User: How does a small helical binder grip a surface that mixes positive charges, exposed hydrocarbon and a glycine-rich loop? The target is an Rrf2 family transcriptional regulator from the Terrabacteria group.

Target: MKLKNSVEQAICLLIMIAHSDEKTPLKSYNISKSLGVSDSYLKKIIRQLVVAGLITSEAGKKGGVSLKKSPDKITLLDIFEAIEGKEPFARATGLVERVFLNELKEVKEQKQAMILEAFNQAEKSYKEKLKKITLQMAMVDRNKKTY

Starting 71-residue minibinder: NVEIVEGGFTRAELIYLDAKIDNEFLRDRLEKLEKEGDPAYADEIARIKAKIARADRIIEIYGEIAAAEAQ

Co-folded model of the target and the binder:
């Protein structure tokens, strides 16, 4: 399993926002360059993070974006869901009904339920692990920076 | 009476948000090009200024609609 680029880029963007201050204003073209993405792609990520309630575009008269929550209240699951959505990994599509036409209805339903439950349990485990990691935990040690 | 479209946002709020994001990128680009001062950018600068004017109008209109809908 491979982390999608857009989820990783959203994490990096949030870290950059969390580290930004008035001395180092965060300009869109510098973010796009650092992430290696187009402005159009970066706008999409910013929009997704605003809609998810993780950042705000209303950072006073200076403009720009800021975190809407403390870094210790933003989880990797929050970021993942902002980018990928909250829909379940698996859902019934009716394929079991089409493939097993000669099977008893009760047998088809039991097989489909077993398969879906396996994916649902894997999804729950995945989400529980992502909930435990915060943006604060992923941030760079600021004590090592020289200004 | 006002429908929520996405993430607790109304349609007017999303239009406002999209224009705000676009406008911030345009203003950053404009600032960079004007600082560089190269006459080769004159046409691009003019295009960016026109896009900013359009985004500013959208922000004003939909900001007012969104504020009115929140009351």
């Amino acid at each position: 399993m491979k982390l999608k680029n857009s989820v990783e880029q959203a994490i990096c963007l949030l870290i950059m926002i969390a580290h930004s201050d008035e001395k180092t204003p965060l300009k869109s073209y510098n973010i796009s360059k650092s992430l290696g993405v187009s402005d159009s792609y970066l706008k999409k990520i910013i929009r997704q993070l605003v809609v998810a309630g993780l950042i705000t575009s209303e950072a006073g008269k200076k403009g720009g974006v800021s975190l809407k929550k403390s870094p210790d209240k933003i989880t990797l699951l929050d970021i993942f869901e902002a980018i990928e959505g909250k829909e379940p990994f698996a859902r019934a599509t009716g394929l079991v009904e089409r493939v097993f036409l000669n099977e008893l209805k009760e047998v088809k339903e039991q097989k489909q339920a077993m398969i879906l439950e396996a994916f649902n349990q894997a999804e729950k485990s995945y989400k529980e692990k992502l909930k435990k990691i915060t943006l604060q935990m992923a941030m760079v040690d600021r004590n090592k920076k020289t200004y | 009476n006002v429908e929520i479209v996405e993430g607790g946002f109304t349609r007017a709020e999303l239009i406002y948000l999209d224009a705000k994001i676009d406008n911030e990128f345009l203003r950053d680009r404009l600032e960079k090009l004007e600082k560089e001062g190269d006459p080769a950018y004159a046409d691009e600068i003019a295009r960016i200024k026109a896009k900013i004017a359009r985004a500013d109008r959208i922000i004003e209109i939909y900001g007012e609609i969104a504020a009115a809908e929140a009351q």

Expert: It has to cover the greasy parts while accommodating the charges beside them. Here the binder's first helix lays L17, I21 and F25 along a target stretch running from D39 to V51, while acidic side chains meet the target's K27, K43 and R47. All the structures are computed models, and the binding outcomes are predictions from them, not measurements. Each round makes swaps in the parent, the best binder so far, and is compared with it.

User: The binder's K20 only grazes the target's S57 and E58. Could K20Y boost affinity?

Expert: No, predicted binding stays level. The tyrosine just brushes the target's G64, so the ring seems to find little to cover. The parent stays.

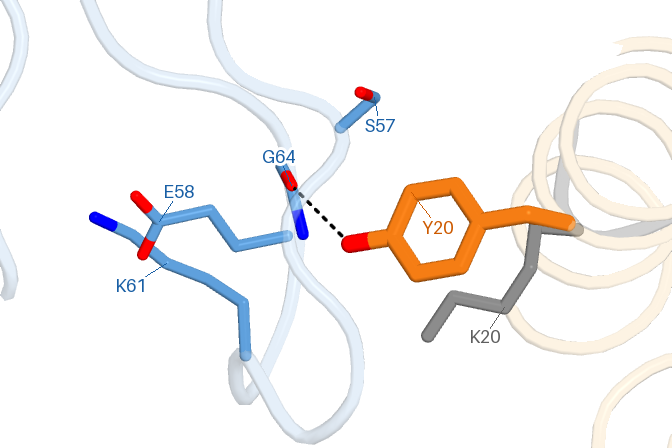
K20Y near the target's S57, E58, K61 and G64, with the old side chain gray, the new one orange and target residues blue. These views use one predicted model apiece and draw its polar contacts as dashes; the description keeps to bonds found in a majority of the models.

User: D18 lies against the target's R47 and forms a salt bridge with it. Quick check on D18S: gain, loss or wash?

Expert: A large predicted loss, with no reliable placement of the binder. Serine is shorter and uncharged, which suggests that pairing with this arginine helps anchor the helix.

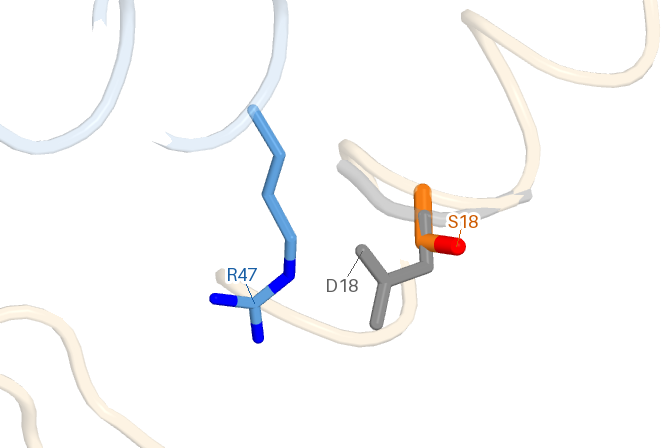
D18S overlaid on the parent's pose, beside the target's R47.

User: E24 hydrogen-bonds to the backbone of the target's G64. Could E24T give a tighter hold?

Expert: No, the modelled hold stays similar. Threonine rests on G64 and hydrogen-bonds to the target's S57 and the backbone of E58. One set of polar contacts apparently substitutes for another, and E24 stays.

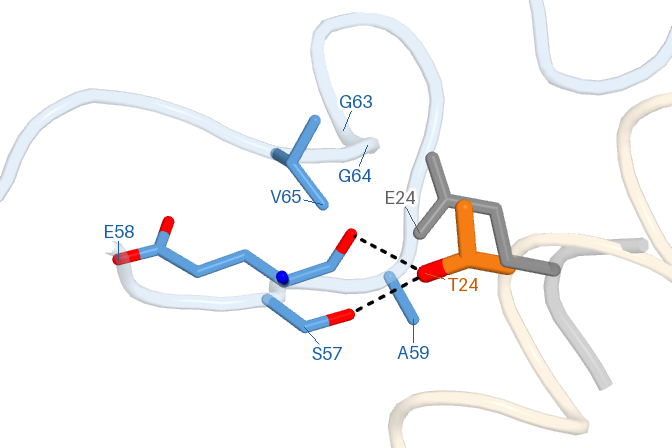
E24T among the target's S57, E58, A59 and G63 to V65.

User: I21 nestles against the target's K43, I46 and R47. Would replacing the parent with I21Y improve our hit?

Expert: No, a major setback is predicted, and no convincing complex emerges. Isoleucine suits a space lined by I46 and the hydrocarbon stems of two basic residues. A long ring with a polar tip probably cannot fit there.

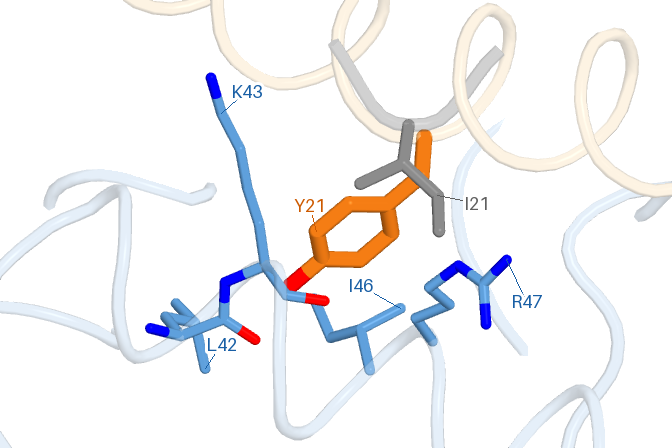
I21Y superimposed on the parent's pose, with the target's L42, K43, I46 and R47.

User: D28 touches the target's K27 and Y29, makes a salt bridge with K27, and hydrogen-bonds to both the side chain and backbone of S28. How would you describe the impact of D28E?

Expert: Strongly negative, by prediction. Glutamate still hydrogen-bonds to S28 and adds the backbone of Y29, but the salt bridge goes, and the binder's K32 leaves Y29. Since the charge is unchanged, the extra carbon likely puts the carboxylate out of position.

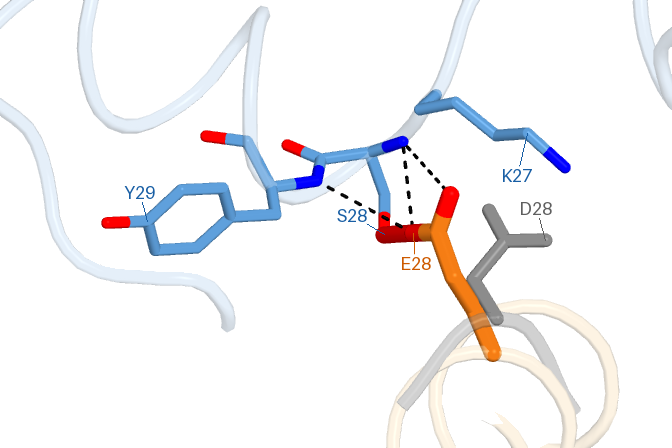
D28E beside the target's K27, S28 and Y29.

User: Y16 skims the target's E58, and D56, on the binder's second helix, makes no lasting contact. Could Y16E with D56E boost binding?

Expert: Yes, predicted binding improves, and this becomes the parent. Neither glutamate steadily touches the target, so contacts don't explain the gain. Added negative charge may suit a basic surface, or the helices may be steadier, but neither swap can be credited alone.

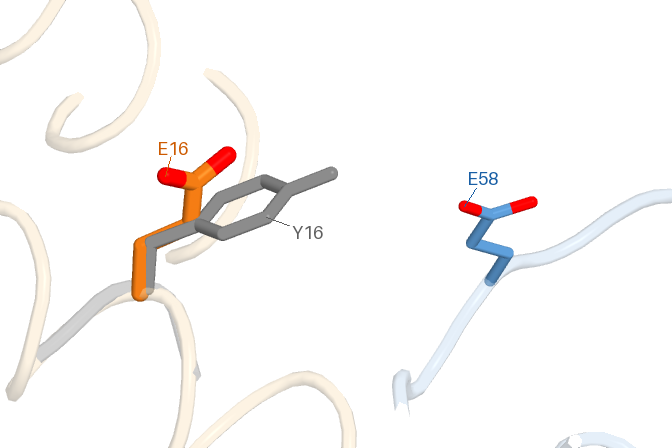
Y16E with the target's E58.

User: L17 rests on the target's V50. Is L17Y a gain, loss or wash?

Expert: A heavy loss in the prediction. Tyrosine keeps V50 and also reaches the target's S57, so touching more is not enough. Leucine presumably matches the small hydrophobic patch better than a rigid ring does.

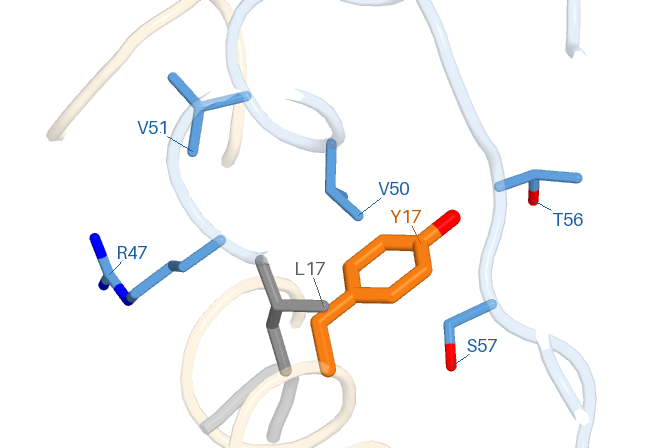
L17Y near the target's R47, V50, V51, T56 and S57.

User: E6, in a binder loop, pairs with the target's R47 and touches V51. F25 sits among the target's S28, D39, L42, K43 and I46. Could E6Y with F25S tighten the hold?

Expert: No, a far looser hold is expected, and the binder finds no dependable position. A salt bridge and a well-surrounded ring are removed together, so either or both could be responsible.

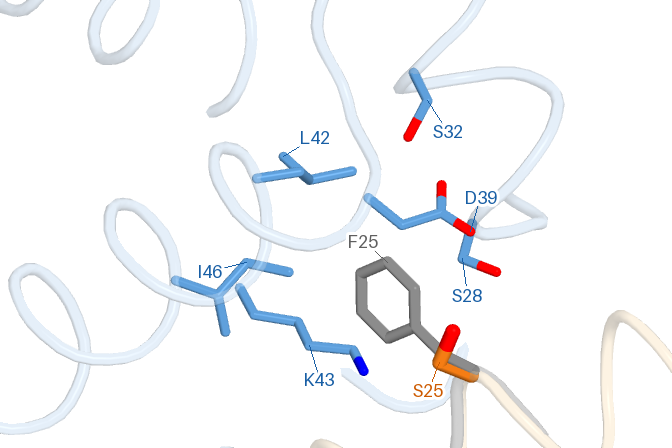
F25S overlaid on the parent's pose, among the target's S28, S32, D39, L42, K43 and I46.

User: E31 forms a salt bridge with the target's K27. Would moving to E31K be an improvement?

Expert: No, a big predicted setback. The new lysine makes no steady contact, the binder's D28 loses K27, and its K32 loses the target's Y29. A positive charge facing K27 plausibly unsettles the neighbouring contacts too.

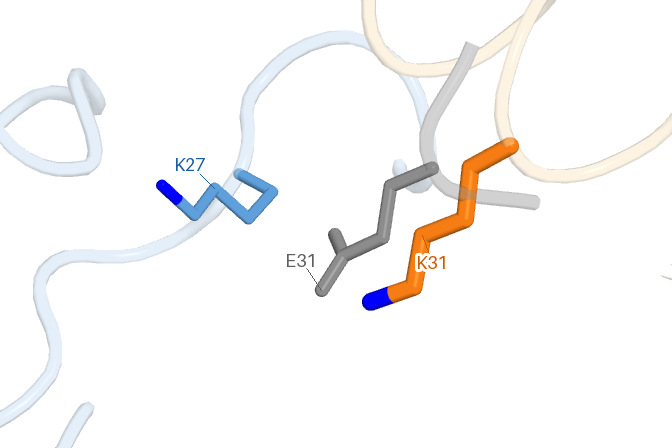
E31K with the target's K27.

User: In the current parent, I21 still lies against the target's K43, I46 and R47. What is the impact of I21Y in this background?

Expert: Strongly negative again in the models, with no trustworthy pose. The two glutamate swaps evidently do nothing to make room for the ring.

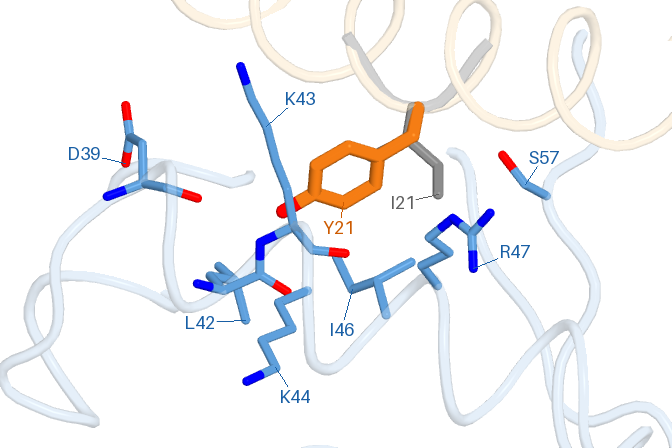
I21Y superimposed on the parent's pose, near the target's D39, L42 to K44, I46, R47 and S57.

User: K20 now just brushes the target's S57. Could K20Q raise affinity?

Expert: No, it likely stays level. Glutamine settles against the target's A59, but lysine, tyrosine and glutamine all fare alike, suggesting a tolerant edge position. K20 is kept.

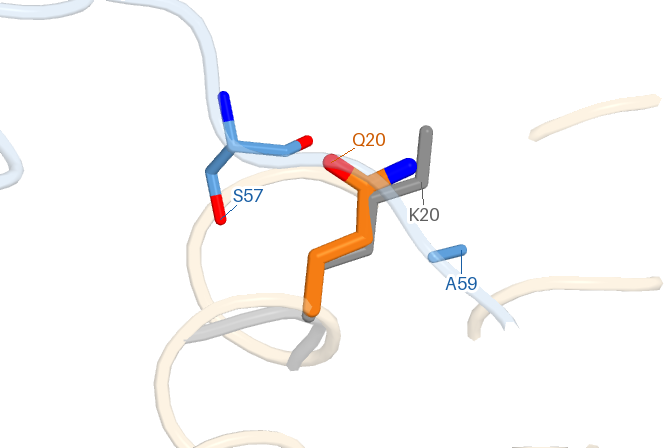
K20Q beside the target's S57 and A59.

User: D28 still engages the target's K27, S28 and Y29, while A70, on the second helix, has no steady contact. D28N with A70K: gain, loss or wash?

Expert: A predicted loss. Asparagine still touches K27 and Y29 and hydrogen-bonds to S28, but lacks the salt bridge and the backbone bond. K70 stays off the target. The missing charge at 28 is the likelier cause, though the pairing leaves that open.

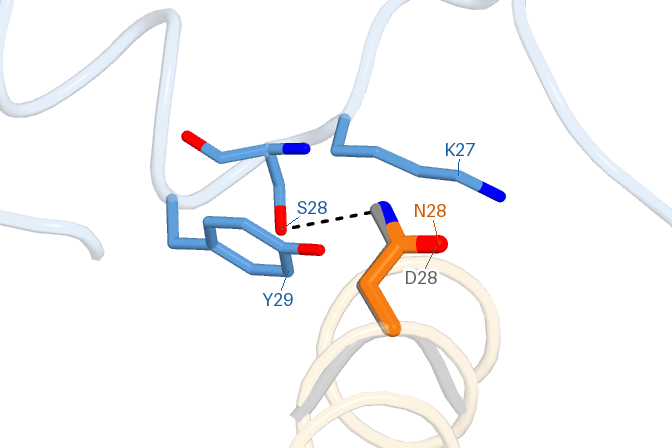
D28N with the target's K27, S28 and Y29.

User: L17 covers the target's V50, and F25 occupies the pocket by its L42 and I46. Could L17Y with F25M give a firmer hold?

Expert: No, the computed hold is far looser, with no credible docking. L17Y was already damaging alone, so this says little about methionine at 25.

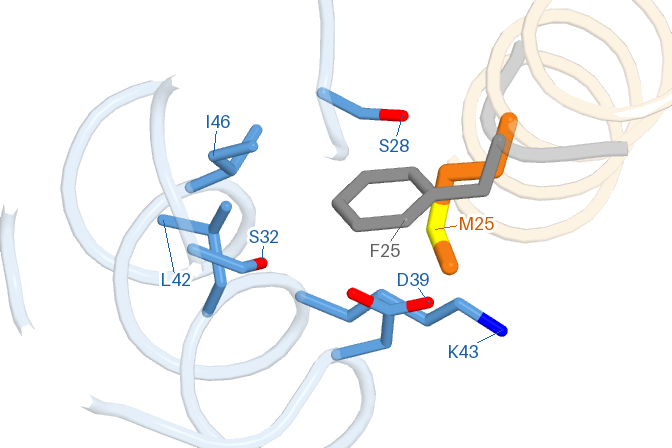
F25M laid onto the parent's pose, among the target's S28, S32, D39, L42, K43 and I46.

User: In this parent, E24 simply leans on the target's G64. Would trading it for E24W improve our hit?

Expert: Yes, a predicted improvement, and it becomes the parent. Tryptophan contacts the target's S28, I31, I46, G63, G64 and V65, and the binder's R27 now meets the target's K61. The broad ring appears to fill a hydrophobic recess beside the glycines that neither glutamate nor threonine could fill.

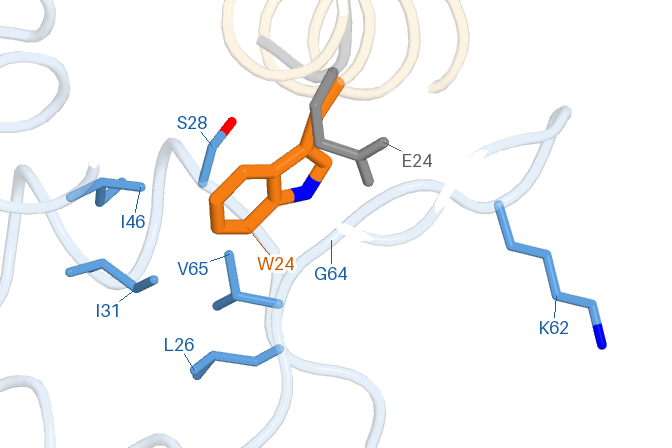
E24W among the target's L26, S28, I31, I46, K62, G64 and V65.

User: G7, in the binder's loop, hardly reaches the target's V51, and F25 keeps its usual pocket. How would you describe the impact of G7D with F25Y?

Expert: Very negative, most likely. D7 rests on V51, while Y25 keeps the target's S28, D39 and K43 but loses L42 and I46. The hydroxyl may draw the ring off that hydrophobic floor, although losing glycine could also strain the loop.

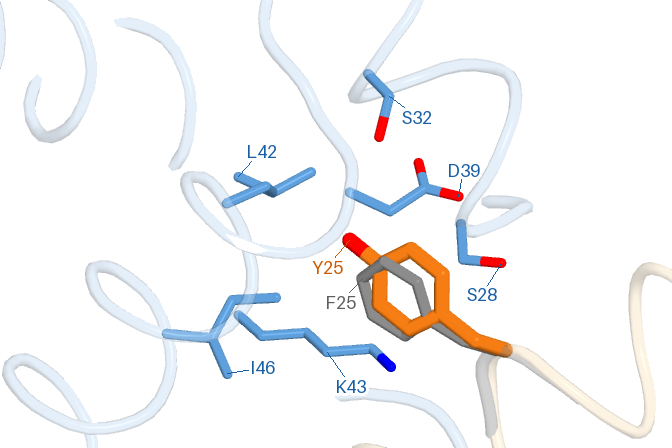
F25Y with the target's S28, S32, D39, L42, K43 and I46.

User: E31 still pairs with the target's K27. Could E31V strengthen binding?

Expert: No, predicted binding holds level, and E31 stays. Valine makes no lasting contact, so this salt bridge looks dispensable. The trouble with E31K was probably the added positive charge.

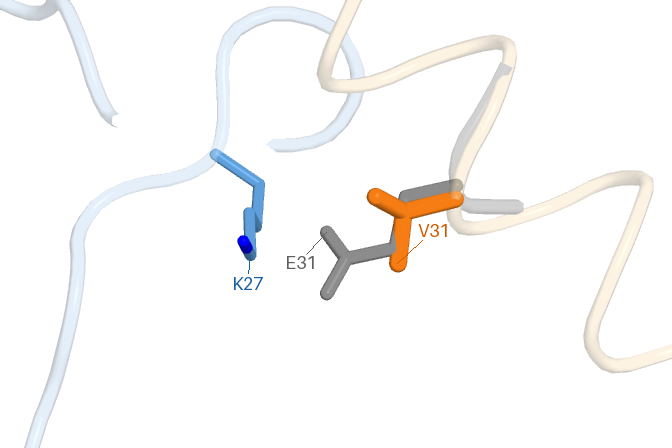
E31V beside the target's K27.

User: F9, in the loop, lies on the target's V51, and D28 retains its polar bonds to the target's K27 and S28. F9L with D28L: gain, loss or wash?

Expert: A large modelled loss. L9 keeps V51, and L28 touches the target's K27, S28 and Y29 without any polar bonds. The binder's K20 gains the target's A59, but W24 loses I31 and K32 loses Y29. That fits a need for aspartate at 28, though F9L may contribute.

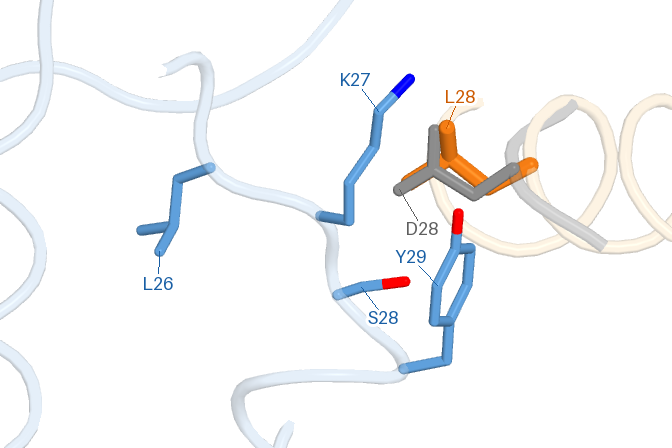
D28L near the target's L26, K27, S28 and Y29.

User: The binder's R27 leans on the target's K61, and E56 has no steady contact. Could R27Y with E56D tighten the hold?

Expert: No, the predicted hold is similar, so the parent stays. Y27 touches the target's G60 and K61, and D56 stays clear. The binder's K20 and N23 reach the target's A59, and N23 hydrogen-bonds to the backbone of G60. Contacts along this loop may be too exposed to add much.

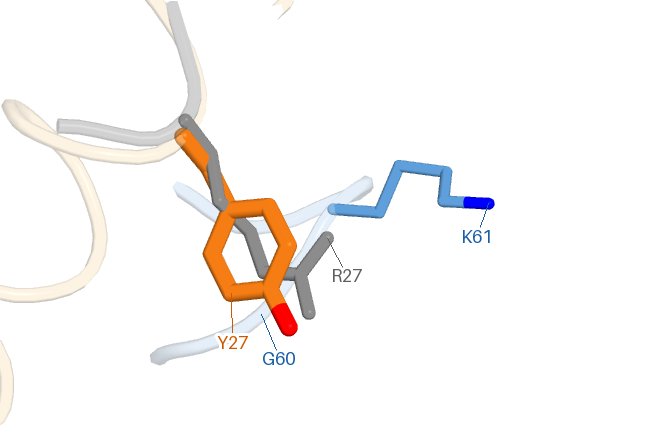
R27Y with the target's G60 and K61.

User: F9 covers the target's V51, and F25 contacts its S28, D39, L42, K43 and I46. Would F9L with F25W improve on the parent?

Expert: No, a setback is predicted. L9 keeps V51, while W25 keeps all of phenylalanine's partners and adds a hydrogen bond to D39. The contacts don't explain the drop. The bigger ring could be cramped, or leucine could cover V51 less well.

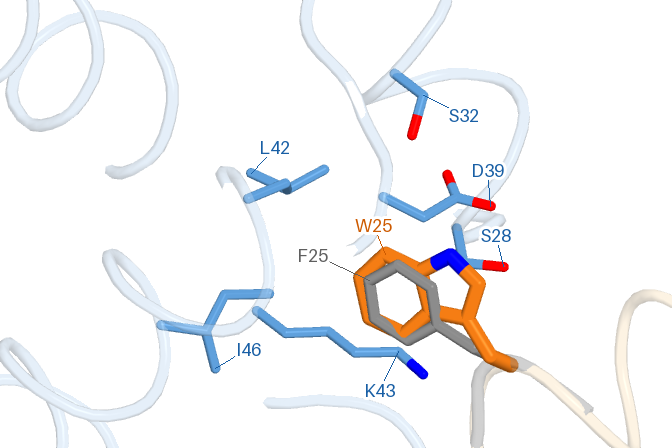
F25W among the target's S28, S32, D39, L42, K43 and I46.

User: Which design comes out best overall?

Expert: The one carrying Y16E, D56E and E24W. It is predicted to bind far better than the start, with a confidently modelled interface.

Final binder: NVEIVEGGFTRAELIELDAKIDNWFLRDRLEKLEKEGDPAYADEIARIKAKIARAERIIEIYGEIAAAEAQ

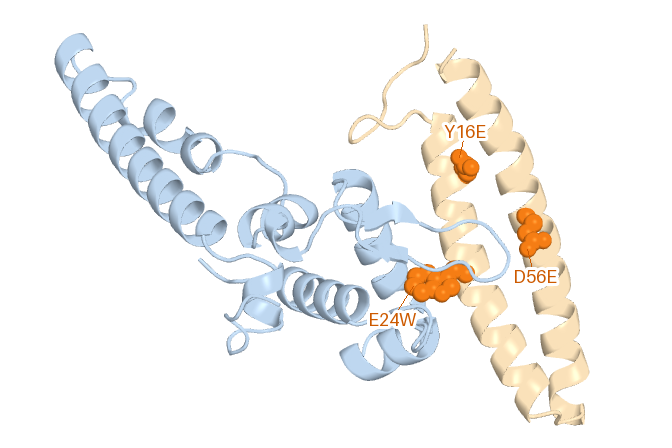
The final complex, with the target pale blue, the binder pale orange and side chains that differ from the start as orange spheres.

User: So what does this target want from a binder?

Expert: The predictions favor a closely fitted hydrophobic strip: leucine at binder position 17 on the target's V50, isoleucine at 21 against I46, and tryptophan at 24 in the recess by I31 and V65. Phenylalanine at 25, over L42 and I46, is also worth keeping, though it was only ever changed alongside another residue.

Around that strip they favor acidic side chains, especially D18 for the target's R47 and D28 for its K27 and S28, where length seems to matter as well as charge. The binder's E6, F9 and D22 also make contacts, but none was tested alone. Glutamates at 16 and 56 help as a pair, while positions 20 and 27 look tolerant and 31 accepts a neutral residue.

The models argue against tyrosine at 17 or 21, removing the acid at 18, replacing the aspartate at 28, and putting a positive charge at 31, opposite the target's K27.